# Nanobody mutations against a Pseudonocardia PASTA domain-containing protein

The target was a PASTA domain-containing protein from an unclassified Pseudonocardia.

Target sequence: MAEPTPIAAAPVATSWTMPNLVGTGLQDAQDAIQTLTSYGIAITKSHDATGAGRRQILDRDWKVCDQNVSPGATITSGTLIDFGAAKLSESC

Starting nanobody, numbered sequentially rather than by an antibody scheme: QVQLQESGGGLVQAGGSLRLSCAASGNIDRIYRMGWYRQAPGKEREFVASINSGGRTYYADSVKGRFTISRDNAKNTVYLQMNSLKPEDTAVYYCAVKAYLRGAGYLYLEYWGQGTQVTVSS

Modelled complex:
Amino acid sequence: MAEPTPIAAAPVATSWTMPNLVGTGLQDAQDAIQTLTSYGIAITKSHDATGAGRRQILDRDWKVCDQNVSPGATITSGTLIDFGAAKLSESC
Amino acid sequence: QVQLQESGGGLVQAGGSLRLSCAASGNIDRIYRMGWYRQAPGKEREFVASINSGGRTYYADSVKGRFTISRDNAKNTVYLQMNSLKPEDTAVYYCAVKAYLRGAGYLYLEYWGQGTQVTVSS
Repeated sequence: MAEPTPIAAAPVATSWTMPNLVGTGLQDAQDAIQTLTSYGIAITKSHDATGAGRRQILDRDWKVCDQNVSPGATITSGTLIDFGAAKLSESC
Repeated sequence: QVQLQESGGGLVQAGGSLRLSCAASGNIDRIYRMGWYRQAPGKEREFVASINSGGRTYYADSVKGRFTISRDNAKNTVYLQMNSLKPEDTAVYYCAVKAYLRGAGYLYLEYWGQGTQVTVSS
């Protein structure tokens, strides 16, 4: 009777490369970070890129105008990611 | 530490103009956004105008067409040209700067001036 071969555990990444998410929807940007990091970064922050102080209650109504972490930079579970967002009808 | 100095406030007749200035000084790495806010007595502070690092400007609906924000990057200074002033524009005007500080991690820090009084008489 042959012994079953154990399934090797996949390596767990502890750092990742920040993508360029400018121009995407705010919800899609959060989803991309969560997927990239396997929820190692589960929450991203946002703010009103215009300075008007409006809250991003429904992320799908907003688009990313800037990101505090440059594309290509190394991010970890401790990295605070903060998107500047504007309404879909507004210019960045 | 960043310090902001507003100037250019004063008393003006309705229909008149004023130009506000705000100079940012201190150990600034990079300015993300500069803006103007105002607070009338008994009211909450409200957004007036902002300009980002790419030069894009934003205005509150109440000031569009009358106020123009601009900046001088070499001096880290933002200006607010206020034309066709109304008594309803009477407020303390605050400059605010949001700066990107690479040496302190990936944090935006927001700095506020002490304010300059604008009074528009009828």

All structures and changes in binding were computed, not measured.

## CDR2 and the target's Thr50 loop

Round 1 tested Ser50Thr/Asn52Asp. Binder Ser50 had hydrogen-bonded to the backbone of target Thr50, while Asn52 only grazed target Cys92. The pair was predicted to be strongly unfavorable for binding. No reliable pose emerged, so the cost could have come from the added methyl group, the new charge or both. The starting nanobody remained the working design.

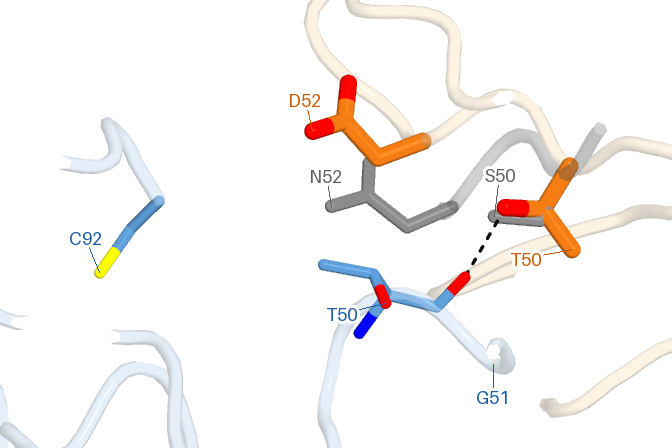
Ser50Thr/Asn52Asp near target Thr50, Gly51 and Cys92, with old side chains gray, new ones orange and target residues blue. Here and below, any dashes link polar atoms that lie close in one sampled model; the text follows the consensus of the predictions, so the two can differ.

Round 2 tried Tyr58Asn, replacing a ring that lay against target Thr50 and hydrogen-bonded to the backbone of target Ser91. Predicted binding was much lower, and the mutation was dropped. The variant could not be placed with confidence; asparagine was probably too short to bridge those two target loops.

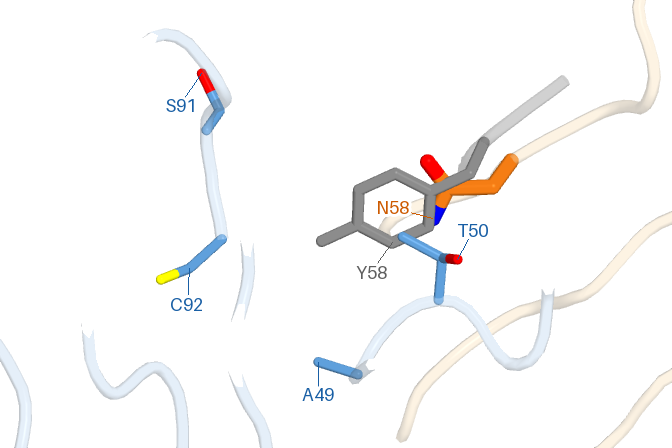
Tyr58Asn beside target Thr50, Ser91 and Cys92.

Round 3 made Arg33Gly in CDR1, where the arginine had rested on target Gly51. The variant was predicted to bind less favorably than the working design and was set aside. Its pose was uncertain, but removing the side chain plausibly cost packing and loosened the binder's loop.

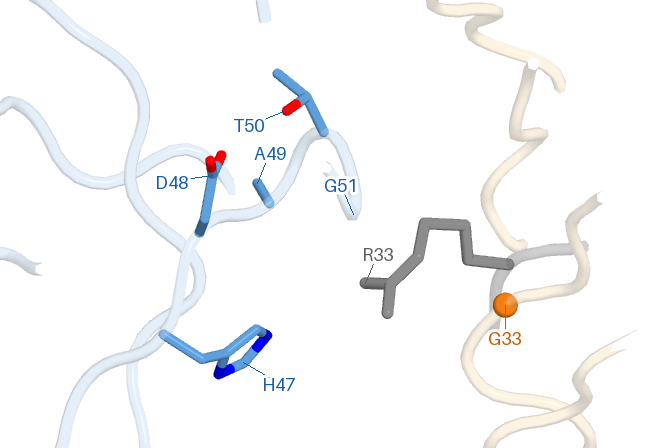
Arg33Gly with target residues His47 through Gly51.

## The flanks at target Ser91, Val69 and Asp66

Round 4 combined Arg56Lys/Tyr106Arg. Binder Arg56 had touched target Ser91 and Cys92, hydrogen-bonding to the latter's backbone. In CDR3, Tyr106 had covered target Val69 and Thr79, with its backbone bonded to target Asn68. The pair was predicted to be unfavorable and was not kept. No dependable structure resulted. Arginine may have suited the valine surface poorly, but neither mutation was tested alone.

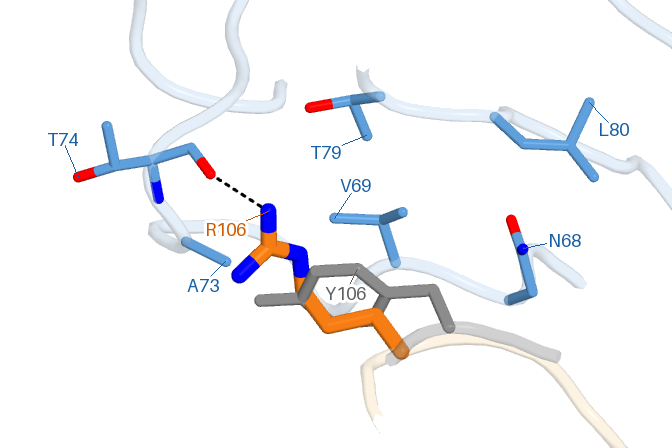
Tyr106Arg near target Asn68, Val69 and Thr79.

Round 5 tested Tyr58Arg, again replacing the tyrosine between target Thr50 and Ser91. Computed binding fell sharply, and the working design stood. There was no trustworthy pose to inspect. Since both a short amide and a long cation fared badly, the site probably needed tyrosine's flat shape as well as its reach.

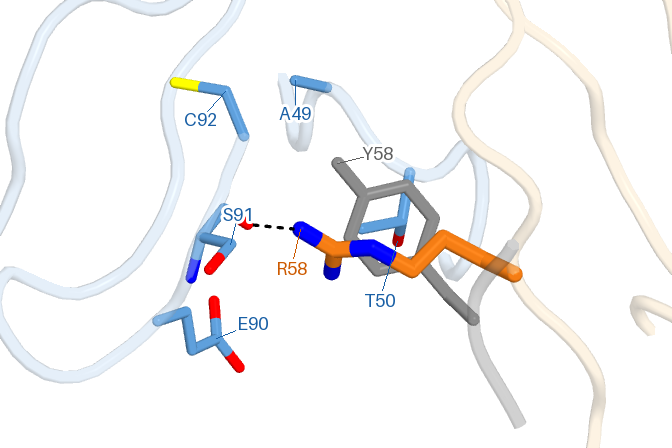
Tyr58Arg near target Thr50, Glu90 and Ser91.

Round 6 introduced Tyr32Phe/Arg56Ile. Binder Tyr32 had hydrogen-bonded to target His47 and packed against it and Asp66; binder Arg56 lay along target Ser91 and Cys92. In simulations of the complex, the variant was predicted to bind more favorably, and it became the working design.

Phe32 retained only the Asp66 contact, and Ile56 only Ser91. Binder Lys98 gained a hydrogen bond to His47 and a salt bridge with Asp66. Binder Tyr108 traded contact with target Asp82 for Gln67, and binder Tyr106 lost its bond to target Asn68. Removing the hydroxyl at position 32 may have made room for the lysine, although the two mutations' effects were not separated.

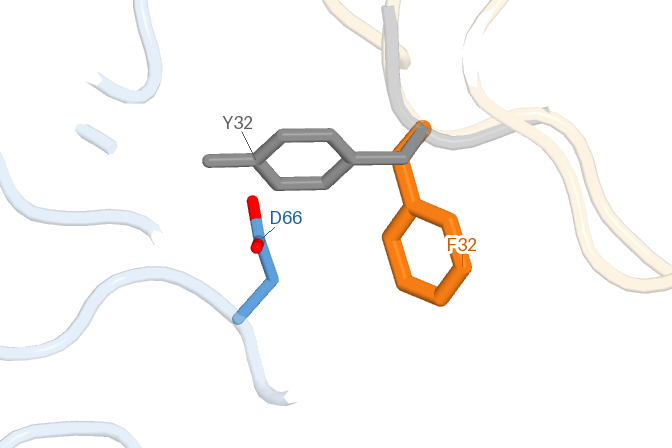
Tyr32Phe beside target Asp66, with the old binder laid onto the new pose.

Round 7 tested Ile56Ser/Leu107Pro. Binder Ile56 had touched target Ser91, and Leu107 in CDR3 had leaned on target Asn68 and Val69. The pair was predicted to be favorable for binding and was carried forward. Ser56 only brushed Ser91, and Pro107 kept Asn68 alone, but binder Asn52 and Tyr106 gained hydrogen bonds to the target backbone at Ser91 and Thr74, respectively. Proline may have steadied CDR3, though the gain could be assigned only to the pair.

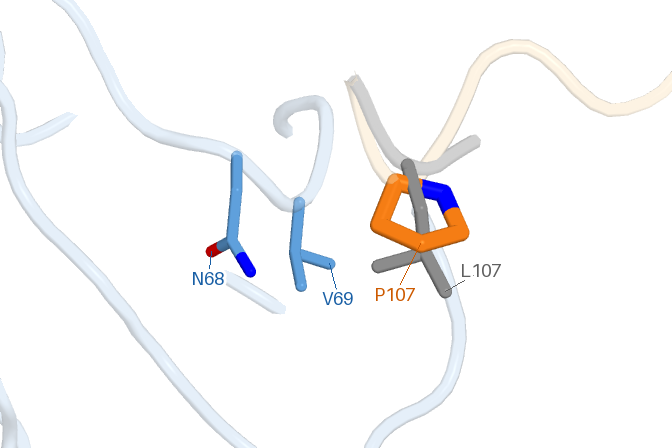
Leu107Pro beside target Asn68 and Val69.

## CDR1 and CDR3 at target Gly51 and Asn68

Round 8 made Arg33Val. By now the arginine hydrogen-bonded to the backbone of target Ala49 and lay across Thr50 and Gly51. Modelled binding was far lower, so Arg33 stayed. The pose was unresolved, but a short, branched valine presumably could not cover that loop, and its side chain had no hydrogen-bond donor.

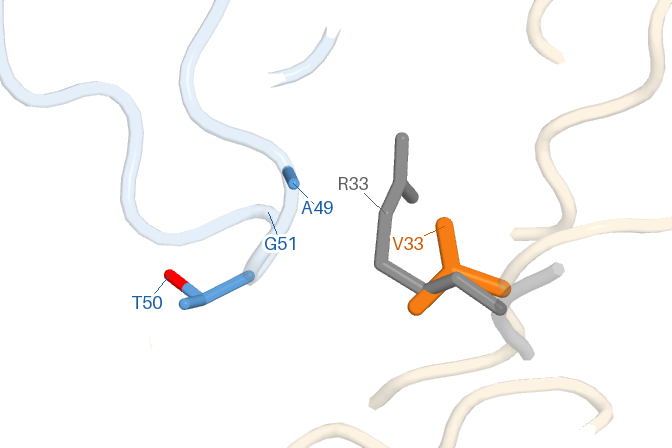
Arg33Val beside target Ala49, Thr50 and Gly51.

Round 9 tried Arg33Pro/Gly105Asp, changing the same arginine and a CDR3 glycine that skimmed target Ser70. The variant was predicted to bind much less favorably than the working design and was discarded. No reliable complex was obtained. Lost arginine contacts were a likely cause, though either mutation might also have strained its loop.

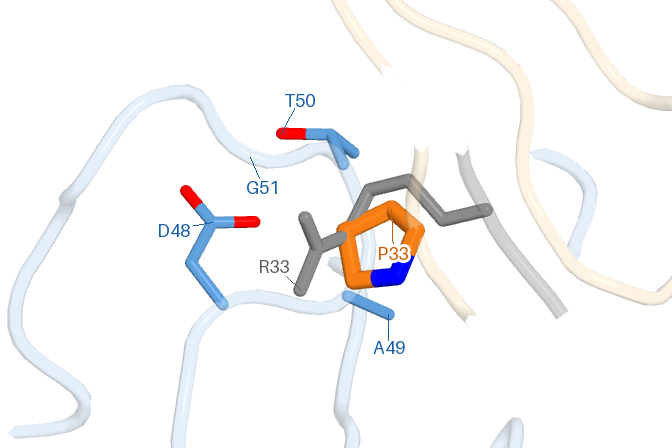
Arg33Pro with target residues Asp48 through Gly51.

Round 10 tested Pro107Asp, where the proline had rested against target Asn68. It was predicted to be unfavorable and was not adopted. Asp107 scarcely reached Asn68. Binder Tyr100 gained a bond to that residue's backbone but left target Ser70, and the hydrogen bonds gained in round 7 disappeared. This was consistent with proline organizing the loop, though the added charge could also have mattered.

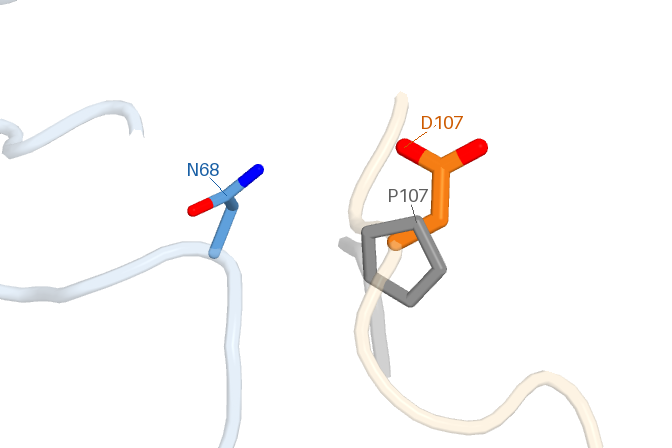
Pro107Asp beside target Asn68.

Round 11 combined Arg33Tyr/Tyr108Asn. Binder Arg33 had held target Ala49 through Gly51. Binder Tyr108 had packed against target His47, Asp66, Gln67 and Asn68, with hydrogen bonds to Asp66 and the backbones of Asn68 and Gly84. Predicted binding was much lower, and both mutations were dropped.

The pose shifted: Tyr33 touched Ala49 and Gly51 without a hydrogen bond, and Asn108 bonded to target His47 and Asp82. Among other changes, binder Lys98 lost both partners and binder Arg30 took over the Asp66 salt bridge. The new polar contacts apparently could not replace what was lost, but the cost could not be divided between the mutations.

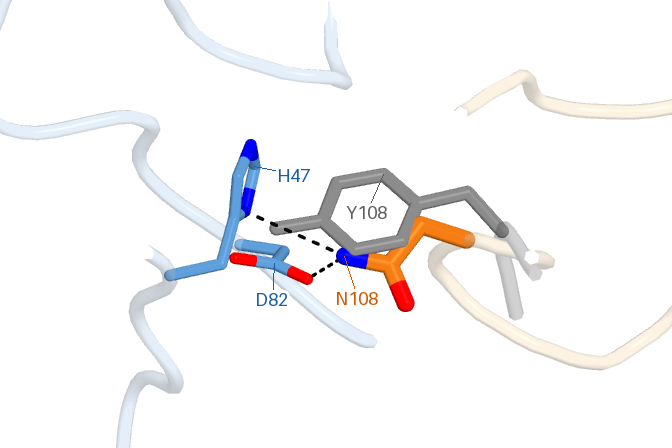
Tyr108Asn near target His47 and Asp82, with the old binder laid onto the new pose.

## The target's Asp66 to Val69 segment

Round 12 made Tyr100His in CDR3. The tyrosine had bonded to the backbone of target Gln67 and touched Asn68 and Ser70. The variant was predicted to bind more favorably than the working design and replaced it.

His100 packed against target Asn68 and bonded to its backbone. Binder Ser56 and Tyr108 gained bonds to the target backbone at Cys92 and Gln67, respectively, and framework Tyr37 settled against target Gly51. Binder Asn52 lost its Ser91 bond, while Pro107 packing and a Tyr108 backbone bond were lost at target Asn68. The smaller ring may have let the whole binder seat better.

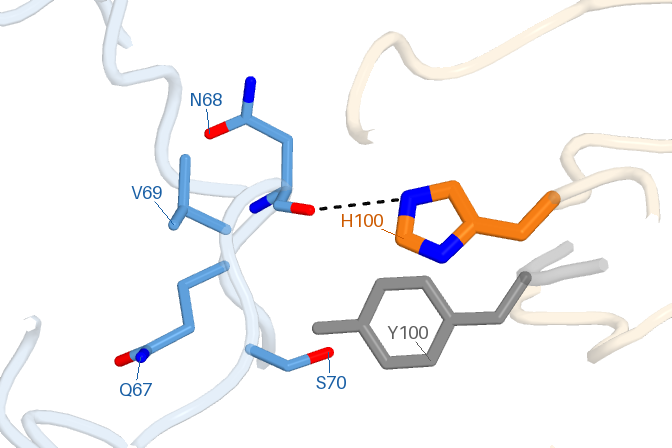
Tyr100His with target residues Gln67 through Ser70.

Round 13 tried Phe32Val, replacing the CDR1 ring that lay on target Asp66. The mutation was predicted to be unfavorable, and Phe32 was retained. Val32 still touched Asp66, and binder Pro107 and Tyr108 regained contacts around target Asn68. However, binder His100 let go of Asn68 and Arg33 left target Gly51, suggesting that the ring's bulk had helped position its neighbors.

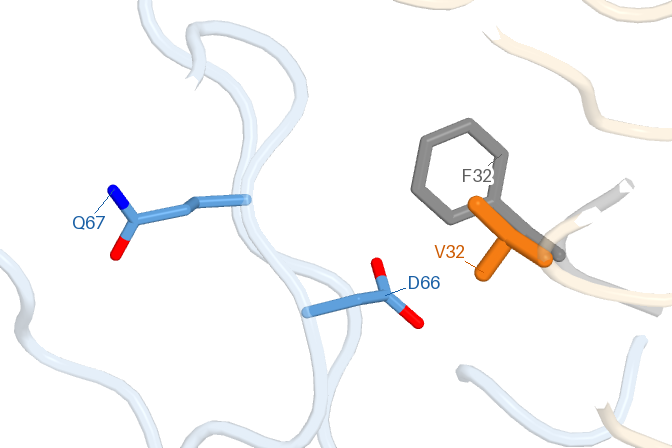
Phe32Val beside target Asp66 and Gln67.

Round 14 tested Tyr106Pro, where the tyrosine had covered target Val69. Computed binding was far lower, and the mutation was rejected. Pro106 still met Val69, but binder His100 lost its packing against target Asn68, and the bonds from binder Ser56 to target Cys92 and binder Tyr108 to target Gln67 vanished. A change in loop shape may have spread across the interface in this background.

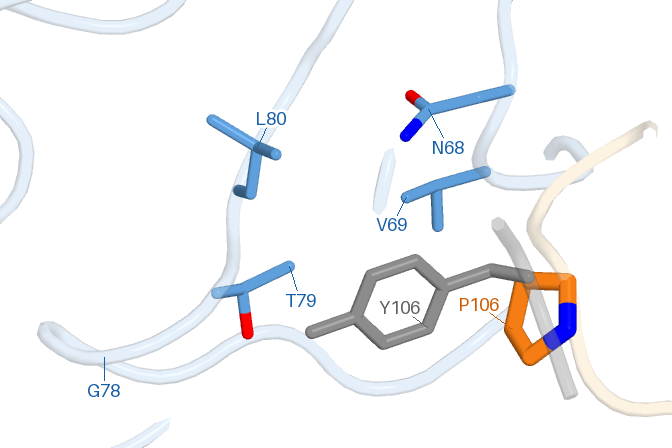
Tyr106Pro near target Asn68, Val69 and Thr79.

Round 15 tested Ser56Ile/Tyr106Pro. Binder Ser56 had touched target Ser91 and bonded to the Cys92 backbone, while binder Tyr106 lay on target Val69. The variant was predicted to bind about as favorably as the working design, which was kept. Ile56 packed against Ser91 and Cys92; Pro106 touched Val69 and bonded through its backbone to target Asn68. Compared with round 14, isoleucine offset the proline's penalty, perhaps by supporting the other end of the interface.

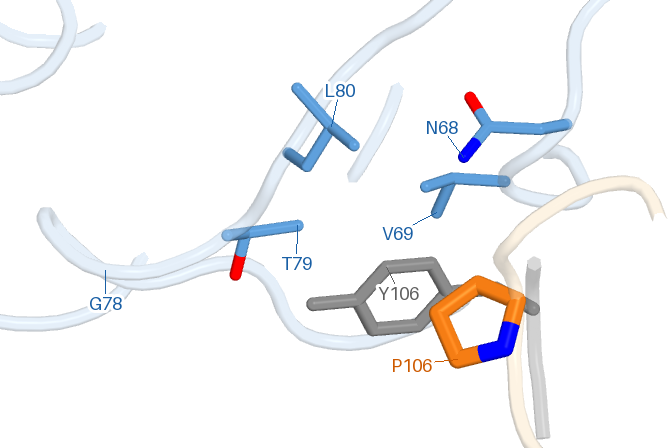
Tyr106Pro in the double mutant, near target Asn68, Val69 and Thr79.

Round 16 combined Arg33Val/Tyr108His. Binder Arg33 had held target Ala49 through Gly51, while binder Tyr108 sat among target His47, Asp82 and Asp66 through Asn68, hydrogen-bonding along that segment. The pair was predicted to be strongly unfavorable and was dropped. No convincing pose was found. Arg33Val alone had already been very costly, so histidine's own effect remained unknown.

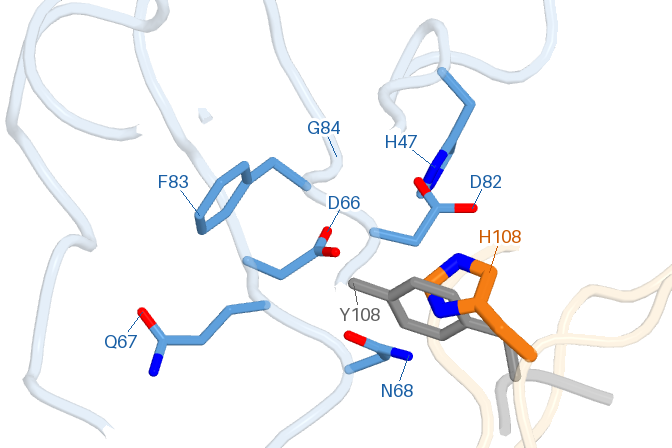
Tyr108His among target His47, Asp66, Gln67, Asn68 and Asp82.

## The whole interface

The best design came from round 12 and carried Tyr32Phe/Arg56Ser/Tyr100His/Leu107Pro. It had a confidently modelled interface and far better predicted binding than the start.

Final sequence: QVQLQESGGGLVQAGGSLRLSCAASGNIDRIFRMGWYRQAPGKEREFVASINSGGSTYYADSVKGRFTISRDNAKNTVYLQMNSLKPEDTAVYYCAVKAHLRGAGYPYLEYWGQGTQVTVSS

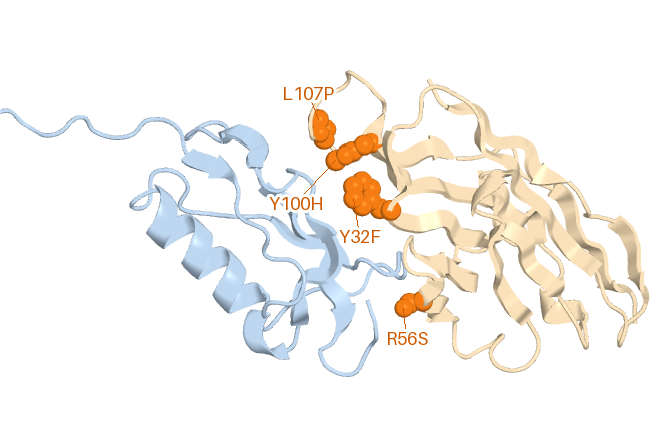
The final complex, with the target pale blue, the binder pale orange and side chains that differ from the start as orange spheres.

The predictions favored a binder that hydrogen-bonded to the target's exposed backbone and packed over it. At the target's Thr50 loop, that meant a long donor, Arg33, and an aromatic ring, Tyr58, that also reached target Ser91. Binder Ser50 and the untested framework residues Tyr37 and Phe47 completed that patch.

Around target His47 and Asp66 through Val69, they favored an aromatic Phe32, a compact polar ring in His100 and a rigid Pro107. Binder Lys98 supplied a positive partner for Asp66, and Tyr108 gave broad packing and hydrogen bonds, although neither was mutated alone. Positions 56 and 106 were best chosen together: serine with tyrosine and isoleucine with proline were predicted to bind about equally well.

The predictions argued against replacing Arg33 or Tyr58, shrinking Phe32 to valine, placing aspartate at 107, or pairing Pro106 with Ser56.